# Side-chain replacements in a minibinder against a Streptomyces nucleic acid-binding protein

Target, a nucleic acid-binding protein from an unclassified Streptomyces (possibly a single domain): MATTYDFPSDLLAGQEELHQVRAELSALLKRLPWSVEPLDGFSDENGWRKIERPASPGWSEDEQAEVEKLRRRERELAVFVSTHRYWAEITGPDRVRARSDLKRTREPADGDGDGPERDA

Starting minibinder, 75 residues: QSILEKLKNDFEKIYKKNKGYFKISELSDEDLYELKKLKIKIQGANLSEKDFIKLYDFIASDKKPYPFEYEFLFQ

Modelled complex:
Amino acid sequence: MATTYDFPSDLLAGQEELHQVRAELSALLKRLPWSVEPLDGFSDENGWRKIERPASPGWSEDEQAEVEKLRRRERELAVFVSTHRYWAEITGPDRVRARSDLKRTREPADGDGDGPERDA
Amino acid sequence: QSILEKLKNDFEKIYKKNKGYFKISELSDEDLYELKKLKIKIQGANLSEKDFIKLYDFIASDKKPYPFEYEFLFQ
Repeated sequence: MATTYDFPSDLLAGQEELHQVRAELSALLKRLPWSVEPLDGFSDENGWRKIERPASPGWSEDEQAEVEKLRRRERELAVFVSTHRYWAEITGPDRVRARSDLKRTREPADGDGDGPERDA
Repeated sequence: QSILEKLKNDFEKIYKKNKGYFKISELSDEDLYELKKLKIKIQGANLSEKDFIKLYDFIASDKKPYPFEYEFLFQ
């Protein structure tokens, strides 16, 4: 199937919560101005793209605290997942694939119907 | 020298080249490729908890106008 690794349940639960925290952070950041501190707007063009940002009022102390709480939890989960003892059981080449597969194990199933067996 | 310092340097090259605009959607194809390579290097390095925290905090601790998305490297 899609996963060839038997991930411990605590690792799976950690990855799932990490996905949830990151989604919550993304939603919060989309509602906030693009900068933490008040800044004038700008336009920055180079030979291949244009970046525009409106003037930003910055974030309130409450907004900063809310983001900080989520980022602190994200850090805790990222450390837990990335340094889990399970990874010592995997050989070096397989470790990269295993870490990638862990990420996909808790993703929505919408993409699983786009193809047959994944093996070559 | 150490794998930690090499990873820090790889990140710094991408970060400085993009003047701290670290939005994934705004990177050139070449810089996105290098960032994805760095992600793979971090995964394969299997850093100790101590070194992983040092790397994570190094990458995430800078004040930036865009306070999100550096976590891409640790997914």

At the outset, the binder's third helix lay against a helical target surface spanning Arg75 to Thr83, and its second helix reached target Arg99. The binder loop after the first helix met strands bearing target Arg49 and Arg53, while the C-terminal tail ran past target Trp34, Leu25 and Arg22. None of these binders was made or assayed; all structures and binding effects were computed.

## The strand-facing loop, third helix and tail

Predicted affinity following Glu26Leu + Ile53Ala turned out lower than that of the starting design. In the binder's loop, Glu26 had formed a salt bridge with target Arg53, packed against target Arg49 and Ile51, and made a backbone hydrogen bond to Arg49. Leucine kept no stable contact. In the third helix, Ile53 had rested on target Val79, whereas alanine only grazed target Arg75, and the binder shifted. Either the lost charge or the lost bulk could have been responsible.

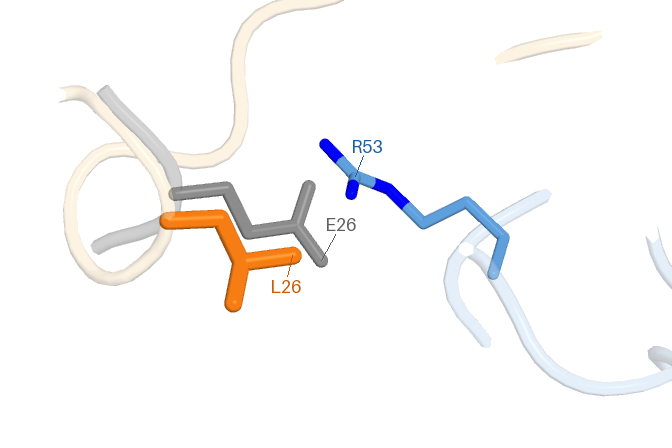
Glu26Leu near target Arg53, with the old binder laid onto the new pose; in close-ups the old side chain is gray, the new one orange and target residues blue. The close-ups each come from a single predicted structure, whose polar contacts are dashed; some don't hold up in repeat predictions, and the text doesn't count them.

The Ser48Arg + Glu49Phe + Phe68Val variant looked, in the model, like a far worse binder than the starting design. Binder Ser48 had made no stable contact, but Glu49 had lain against target Val79 and Thr83, and Phe68 against target Leu25. The variant could not be placed reliably, so its contacts offered no explanation.

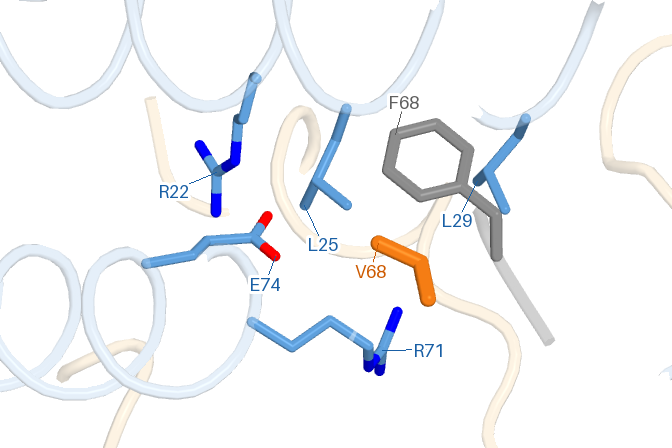
Phe68Val laid onto the earlier pose, near target Arg22, Leu25 and Leu29.

The Glu26Asp variant was predicted to bind about as tightly as the starting sequence, which remained the working design. The shorter acid kept the salt bridge to target Arg53 but gave up the contacts with target Arg49 and Ile51. This suggested that charge mattered more than reach at this position.

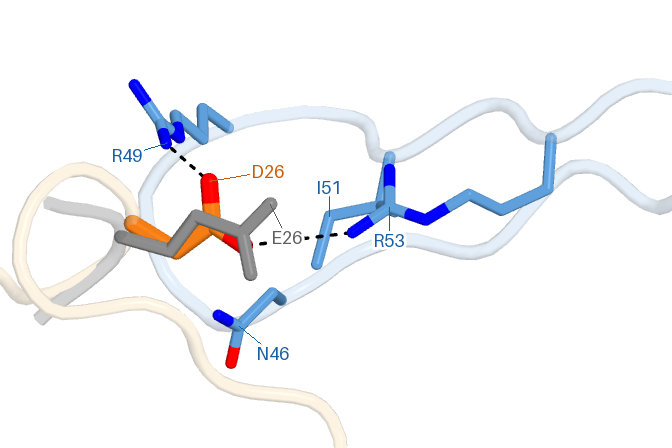
Glu26Asp with target Arg49, Ile51 and Arg53.

With Pro67Ala + Gln75Asn, predicted binding improved, and this variant became the working design. Binder Pro67 had packed against target Val36 and Trp59. Alanine retained Trp59, packed against target Trp34 and made a backbone-to-backbone hydrogen bond with it, plausibly helped by the amide hydrogen that proline lacks. Binder residue 75 moved from target Lys103 to Leu18. The whole binder also shifted, gaining a hydrogen bond from its Tyr56 to target Glu74 and losing backbone bonds to target Arg49. Neither replacement could be credited alone.

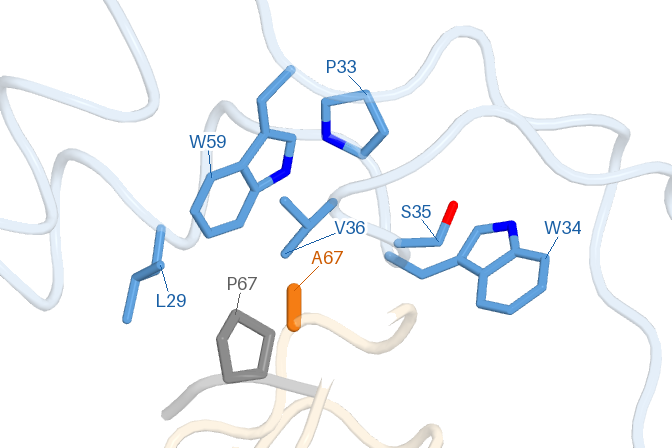
Pro67Ala with target Trp34, Val36 and Trp59.

## Around the target's Arg71 to Thr83 helix

Binding was modelled for Tyr70Gly + Phe74Trp, which hurt it severely relative to the working design. Binder Tyr70 had lain against target Arg71, and glycine left no side chain to do so. Phe74 had made a backbone hydrogen bond to target Arg22, whereas tryptophan only brushed target Arg22 and Ala78. The pose shifted, bringing binder Glu71 near the like-charged target Glu74. A more flexible tail, a poorly accommodated larger ring, or both may have contributed.

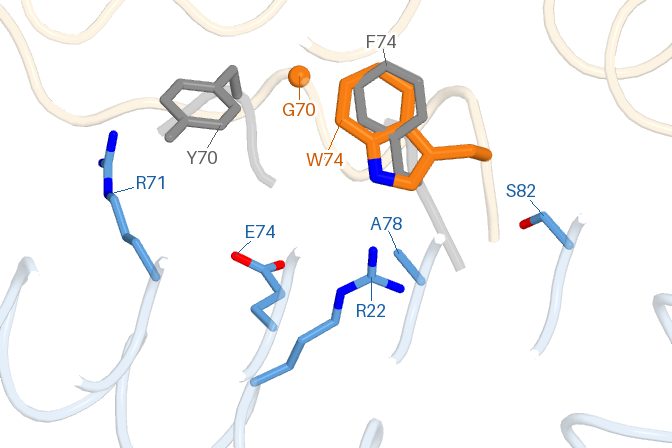
Tyr70Gly + Phe74Trp with target Arg22, Arg71, Glu74 and Ala78.

Glu69Met was predicted to strongly disfavor complex formation. Binder Glu69, in the tail, had only marginal contact with target Leu29 and Arg71, yet the methionine variant had no reliable placement. Such light contacts did not explain so large an effect, although an acid may suit the neighborhood of that arginine.

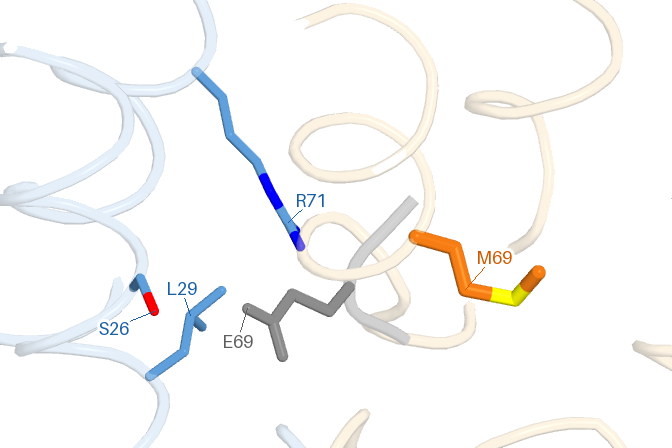
Glu69Met laid onto the earlier pose, near target Ser26, Leu29 and Arg71.

Computed affinity following Glu49Asp + Tyr70Trp turned out far lower than that of the working design. Binder residue 49 still touched target Thr83, but tryptophan at position 70 lost the tyrosine's packing against target Arg71. The binder moved, separating its Phe52 from target Thr83 and breaking the backbone bond between its Ala67 and target Trp34. The bulkier ring may have fitted poorly, though the shortened acid could not be excluded as a cause.

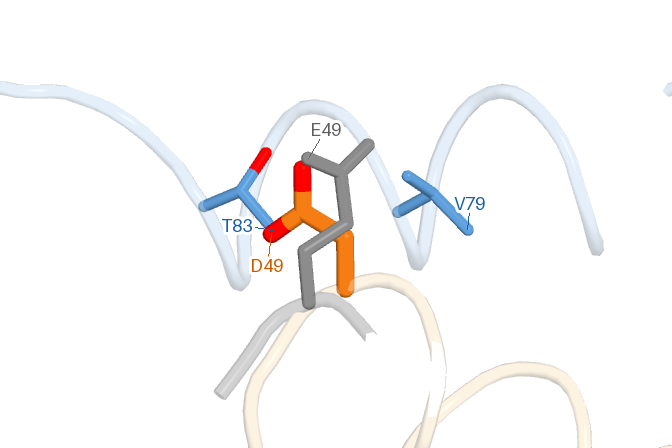
Glu49Asp with target Val79 and Thr83.

The Tyr56Leu variant looked like a far worse binder than the working design in the prediction. From the binder's third helix, Tyr56 had packed against target Arg75 and hydrogen-bonded to target Glu74. Leucine kept only the packing, and the pose shifted. Hydrophobicity alone therefore seemed insufficient, perhaps because a long, flat ring covers this surface better than a branched chain.

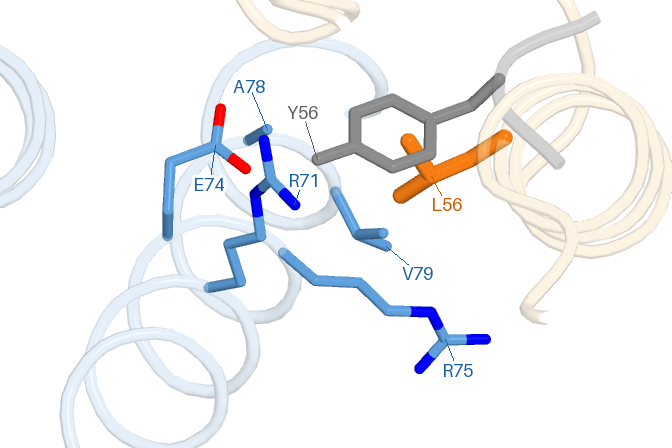
Tyr56Leu with target Glu74, Arg75 and Ala78.

## The Arg95 to Arg99 patch, the Trp34 loop and the periphery

The Lys17Glu + Asn46His variant was predicted to bind less tightly than the working design. In the binder's first helix, the previously unengaged residue 17 gained a backbone hydrogen bond to target Arg49. His46 kept the asparagine's contacts with target Arg95 and Arg99 and added packing against target Trp87. However, binder Pro65 left target Leu39, and binder Glu71 approached target Glu74. These costs may have outweighed the local gains.

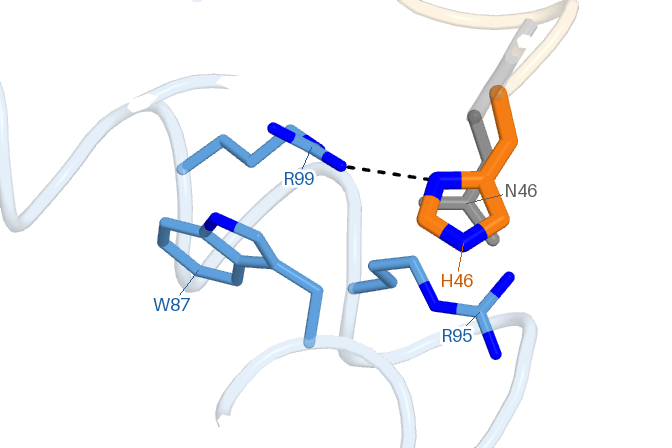
Asn46His with target Trp87, Arg95 and Arg99.

In the case of Ala67His, modelled binding improved, and the replacement was carried forward. Histidine gave up the alanine's contacts with target Trp34 but stayed against Trp59, reached Leu29 and hydrogen-bonded to Arg71. Elsewhere, binder Tyr56 traded its bond to target Glu74 for packing against Ala78, and binder Glu26 regained its backbone bond to target Arg49. A ring able both to pack and to hydrogen-bond plausibly suited this mixed surface, although the gain may also have come from the adjustments elsewhere.

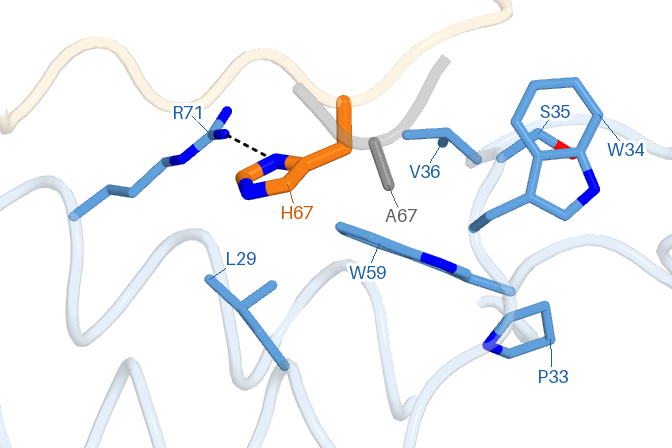
Ala67His with target Leu29, Trp34, Trp59 and Arg71.

Binding was computed for Gln43Leu, which neither helped nor hurt appreciably and was not retained. In the binder's second helix, both residues packed against target Val96 and Arg99 and made a backbone hydrogen bond to Arg99. The glutamine's side-chain amide thus appeared dispensable.

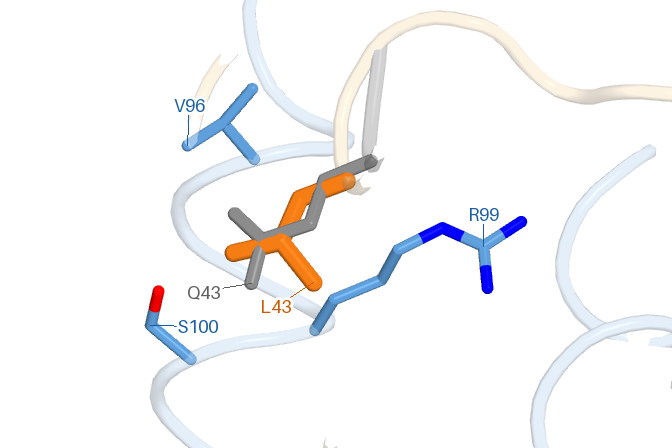
Gln43Leu with target Val96, Arg99 and Ser100.

Glu12Leu likely disfavored complex formation, according to the prediction. Neither residue at this position in the binder's first helix had stable contact with the target, so the interface did not explain the result. An effect on the binder's own fold or overall charge was possible.

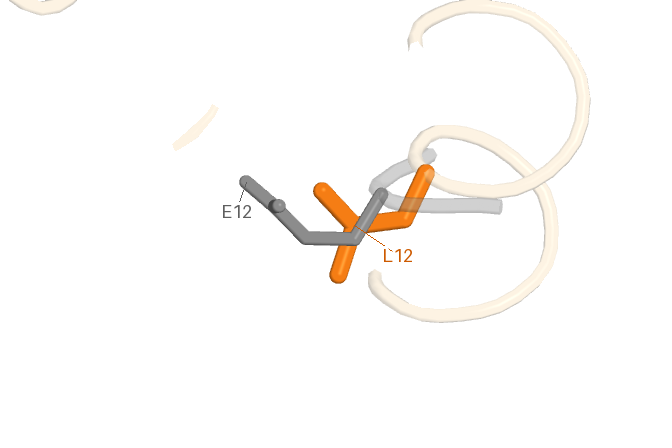
Glu12Leu, with no target residue close enough to be drawn.

## The second and third helices with the tail

Predicted affinity following Lys39Asn + Ile53Glu + His67Asp turned out far lower than that of the working design. Binder Lys39 had sat near the like-charged target Lys103, Ile53 on target Val79, and His67 among target Leu29, Trp59 and Arg71. No dependable pose emerged for the variant. Placing acids against partly nonpolar surfaces may have been costly, but the individual effects were not separated.

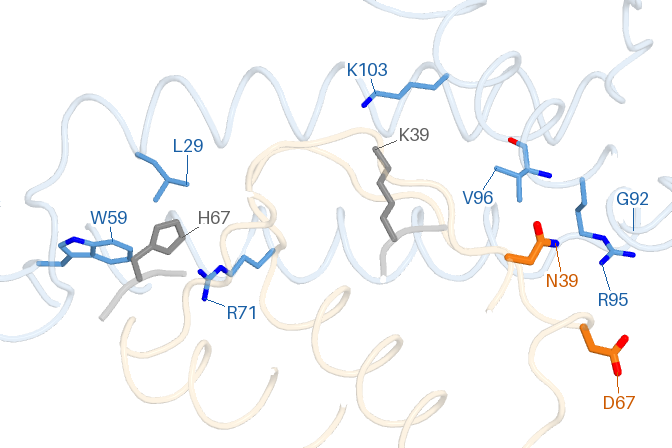
Lys39Asn + His67Asp laid onto the earlier pose, near target Leu29, Trp59, Arg71 and Lys103.

The Tyr33Phe + Gln43Asn + Lys64Ile variant looked, by computation, like a far worse binder than the working design. Binder Tyr33 had no stable target contact, and Gln43 had lain against target Val96 and Arg99. In the tail, Lys64 had packed against target Val36 and Glu37 and hydrogen-bonded to target Gln64. An isoleucine side chain cannot form such a bond, but without a reliable pose the cause remained uncertain.

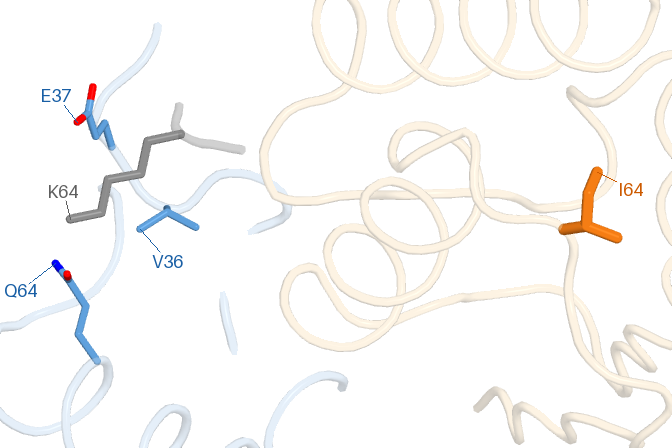
Lys64Ile laid onto the earlier pose, near target Val36, Glu37 and Gln64.

The Ile53Lys + His67Asp variant was expected to bind about as tightly as the working design, and was not adopted. Lysine preserved the packing against target Val79, presumably through its aliphatic stem. Aspartate lost the histidine's contacts, and binder Pro65 lost its backbone bonds to target Val36 and Glu37. Either these contacts were dispensable or the lysine compensated. Asp67 alone was therefore unlikely to explain the large predicted loss with Lys39Asn + Ile53Glu + His67Asp.

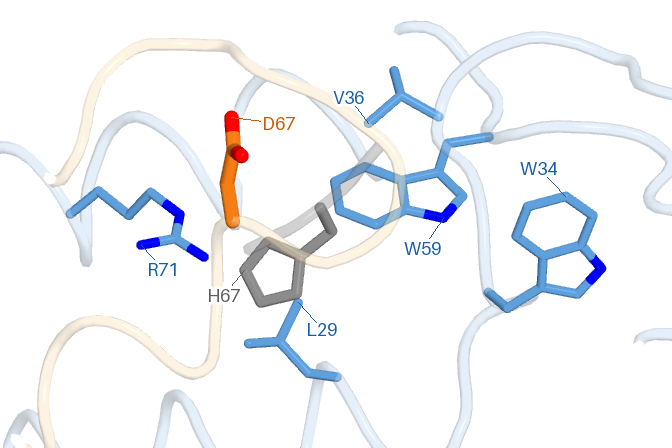
His67Asp with target Leu29, Trp59 and Arg71.

For Lys8Ile + Tyr70His + Glu71Lys, predicted binding improved, making this the working design. Binder residue 8 had no stable target contact before or after. His70 kept the tyrosine's packing and hydrogen bond with target Glu74 but released target Arg71, which gained contacts with binder Ala60 and His67. Binder Glu71 had sat near target Glu74, whereas lysine packed against target Arg22 and made a backbone hydrogen bond to target Lys103. Relief of repulsion between the acids was a plausible contributor, though no variant isolated it.

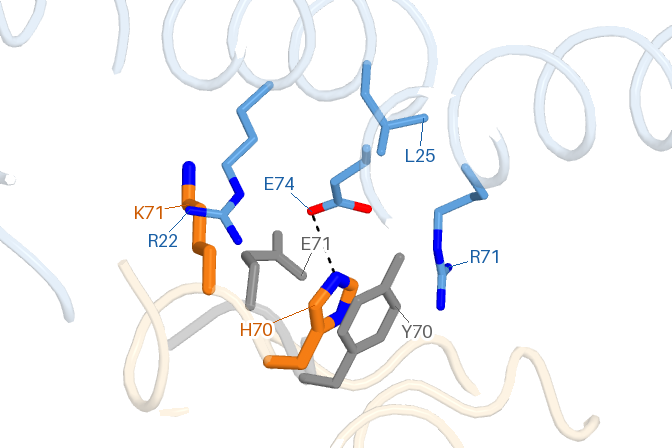
Tyr70His + Glu71Lys with target Arg22, Leu25, Arg71 and Glu74.

## The helical face and the binder's C-terminus

Binding was modelled for Ser25Phe + Phe52Met, which hurt it greatly. Binder Ser25 had made a backbone hydrogen bond to target Arg49, and Phe52 had covered target Val79, Ser82 and Thr83. The variant could not be positioned with confidence. Crowding in the loop or the exchange of a rigid ring for a flexible chain could each have been responsible.

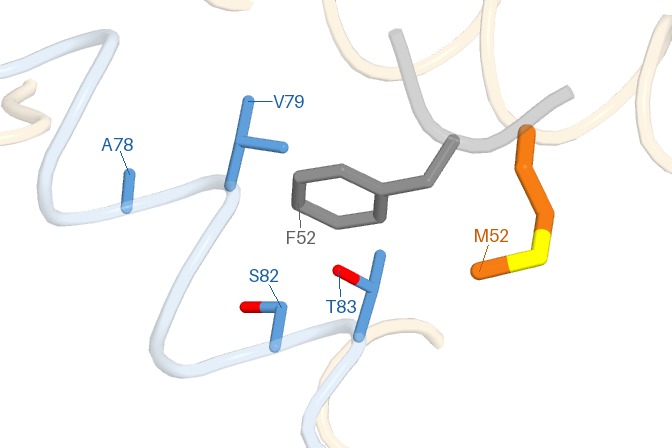
Phe52Met laid onto the earlier pose, near target Val79, Ser82 and Thr83.

Ile42Glu + Gly44Ser + Ala60Pro was predicted to disfavor complex formation strongly. Binder Ile42 had only skimmed target Arg99, while Gly44 and Ala60 had made backbone hydrogen bonds to target Arg95 and Arg71, respectively. No trustworthy pose was obtained. All three positions lay in binder helices, so a structural disturbance was plausible, particularly since proline interrupts helical hydrogen bonding.

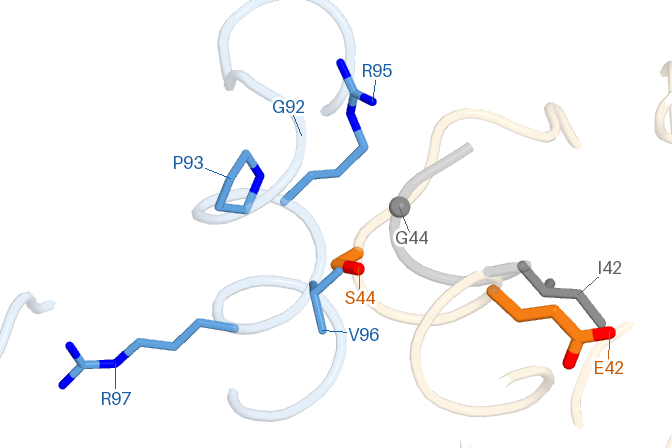
Ile42Glu + Gly44Ser laid onto the earlier pose, near target Gly92, Arg95 and Val96.

Modelled affinity following Asn75Val turned out far lower than that of the working design. The binder's terminal asparagine had hydrogen-bonded to target Gln15 and the backbone of target Arg99, made backbone bonds to target Gln15 and Arg22, and packed against target Val81 and Arg99. Valine packed against target Leu18, Val81 and Ser82 but kept only the bond to Arg22. Nonpolar contact apparently could not substitute for the amide's polar network.

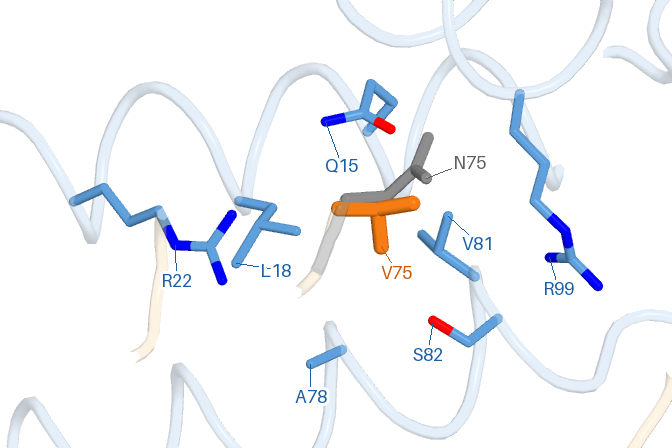
Asn75Val with target Gln15, Leu18, Arg22, Val81 and Arg99.

## The whole interface

The best design combined Lys8Ile + Pro67His + Tyr70His + Glu71Lys + Gln75Asn relative to the start. It was predicted to bind far better than the starting design, with a confidently modelled interface.

Its sequence: QSILEKLINDFEKIYKKNKGYFKISELSDEDLYELKKLKIKIQGANLSEKDFIKLYDFIASDKKPYHFEHKFLFN

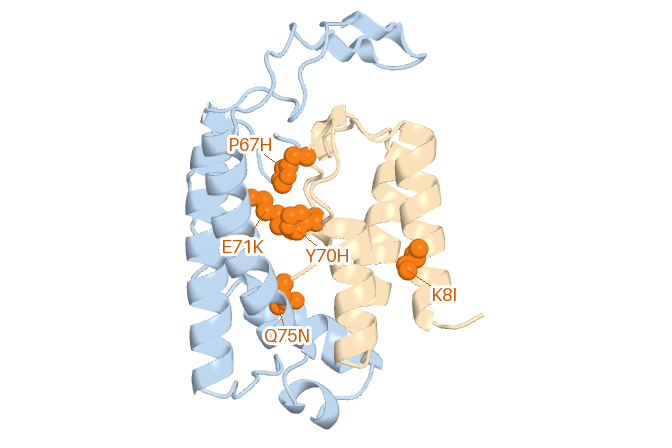
The final complex, with the target pale blue, the binder pale orange and side chains that differ from the start as orange spheres.

The predictions favored a binder whose third helix covered the target surface from Arg75 to Thr83. Tyrosine was strongly preferred to leucine at binder position 56. Beside it, the best design retained Phe52, side chains long enough to reach target Val79 at positions 49 and 53, and Asp57 paired with target Arg75. Either acid served at binder position 26 opposite target Arg53, and position 43 accepted glutamine or leucine.

In the binder's tail, the predictions favored side chains that combined packing with hydrogen bonding: asparagine over valine at 75, and histidine over alanine at 67, although aspartate was tolerated there alongside Lys53. Histidine at 70, facing target Glu74, and lysine in place of the acid at 71 were supported only as part of a combination.

The predictions argued against exchanging binder Glu12, Glu69 or Asn75 for the nonpolar residues tried, even where the original made little contact. With less certainty, because they came with other replacements, they also argued against glycine or tryptophan at 70, removal of the rings at 52 and 68, an acid at 53 and proline in the third helix.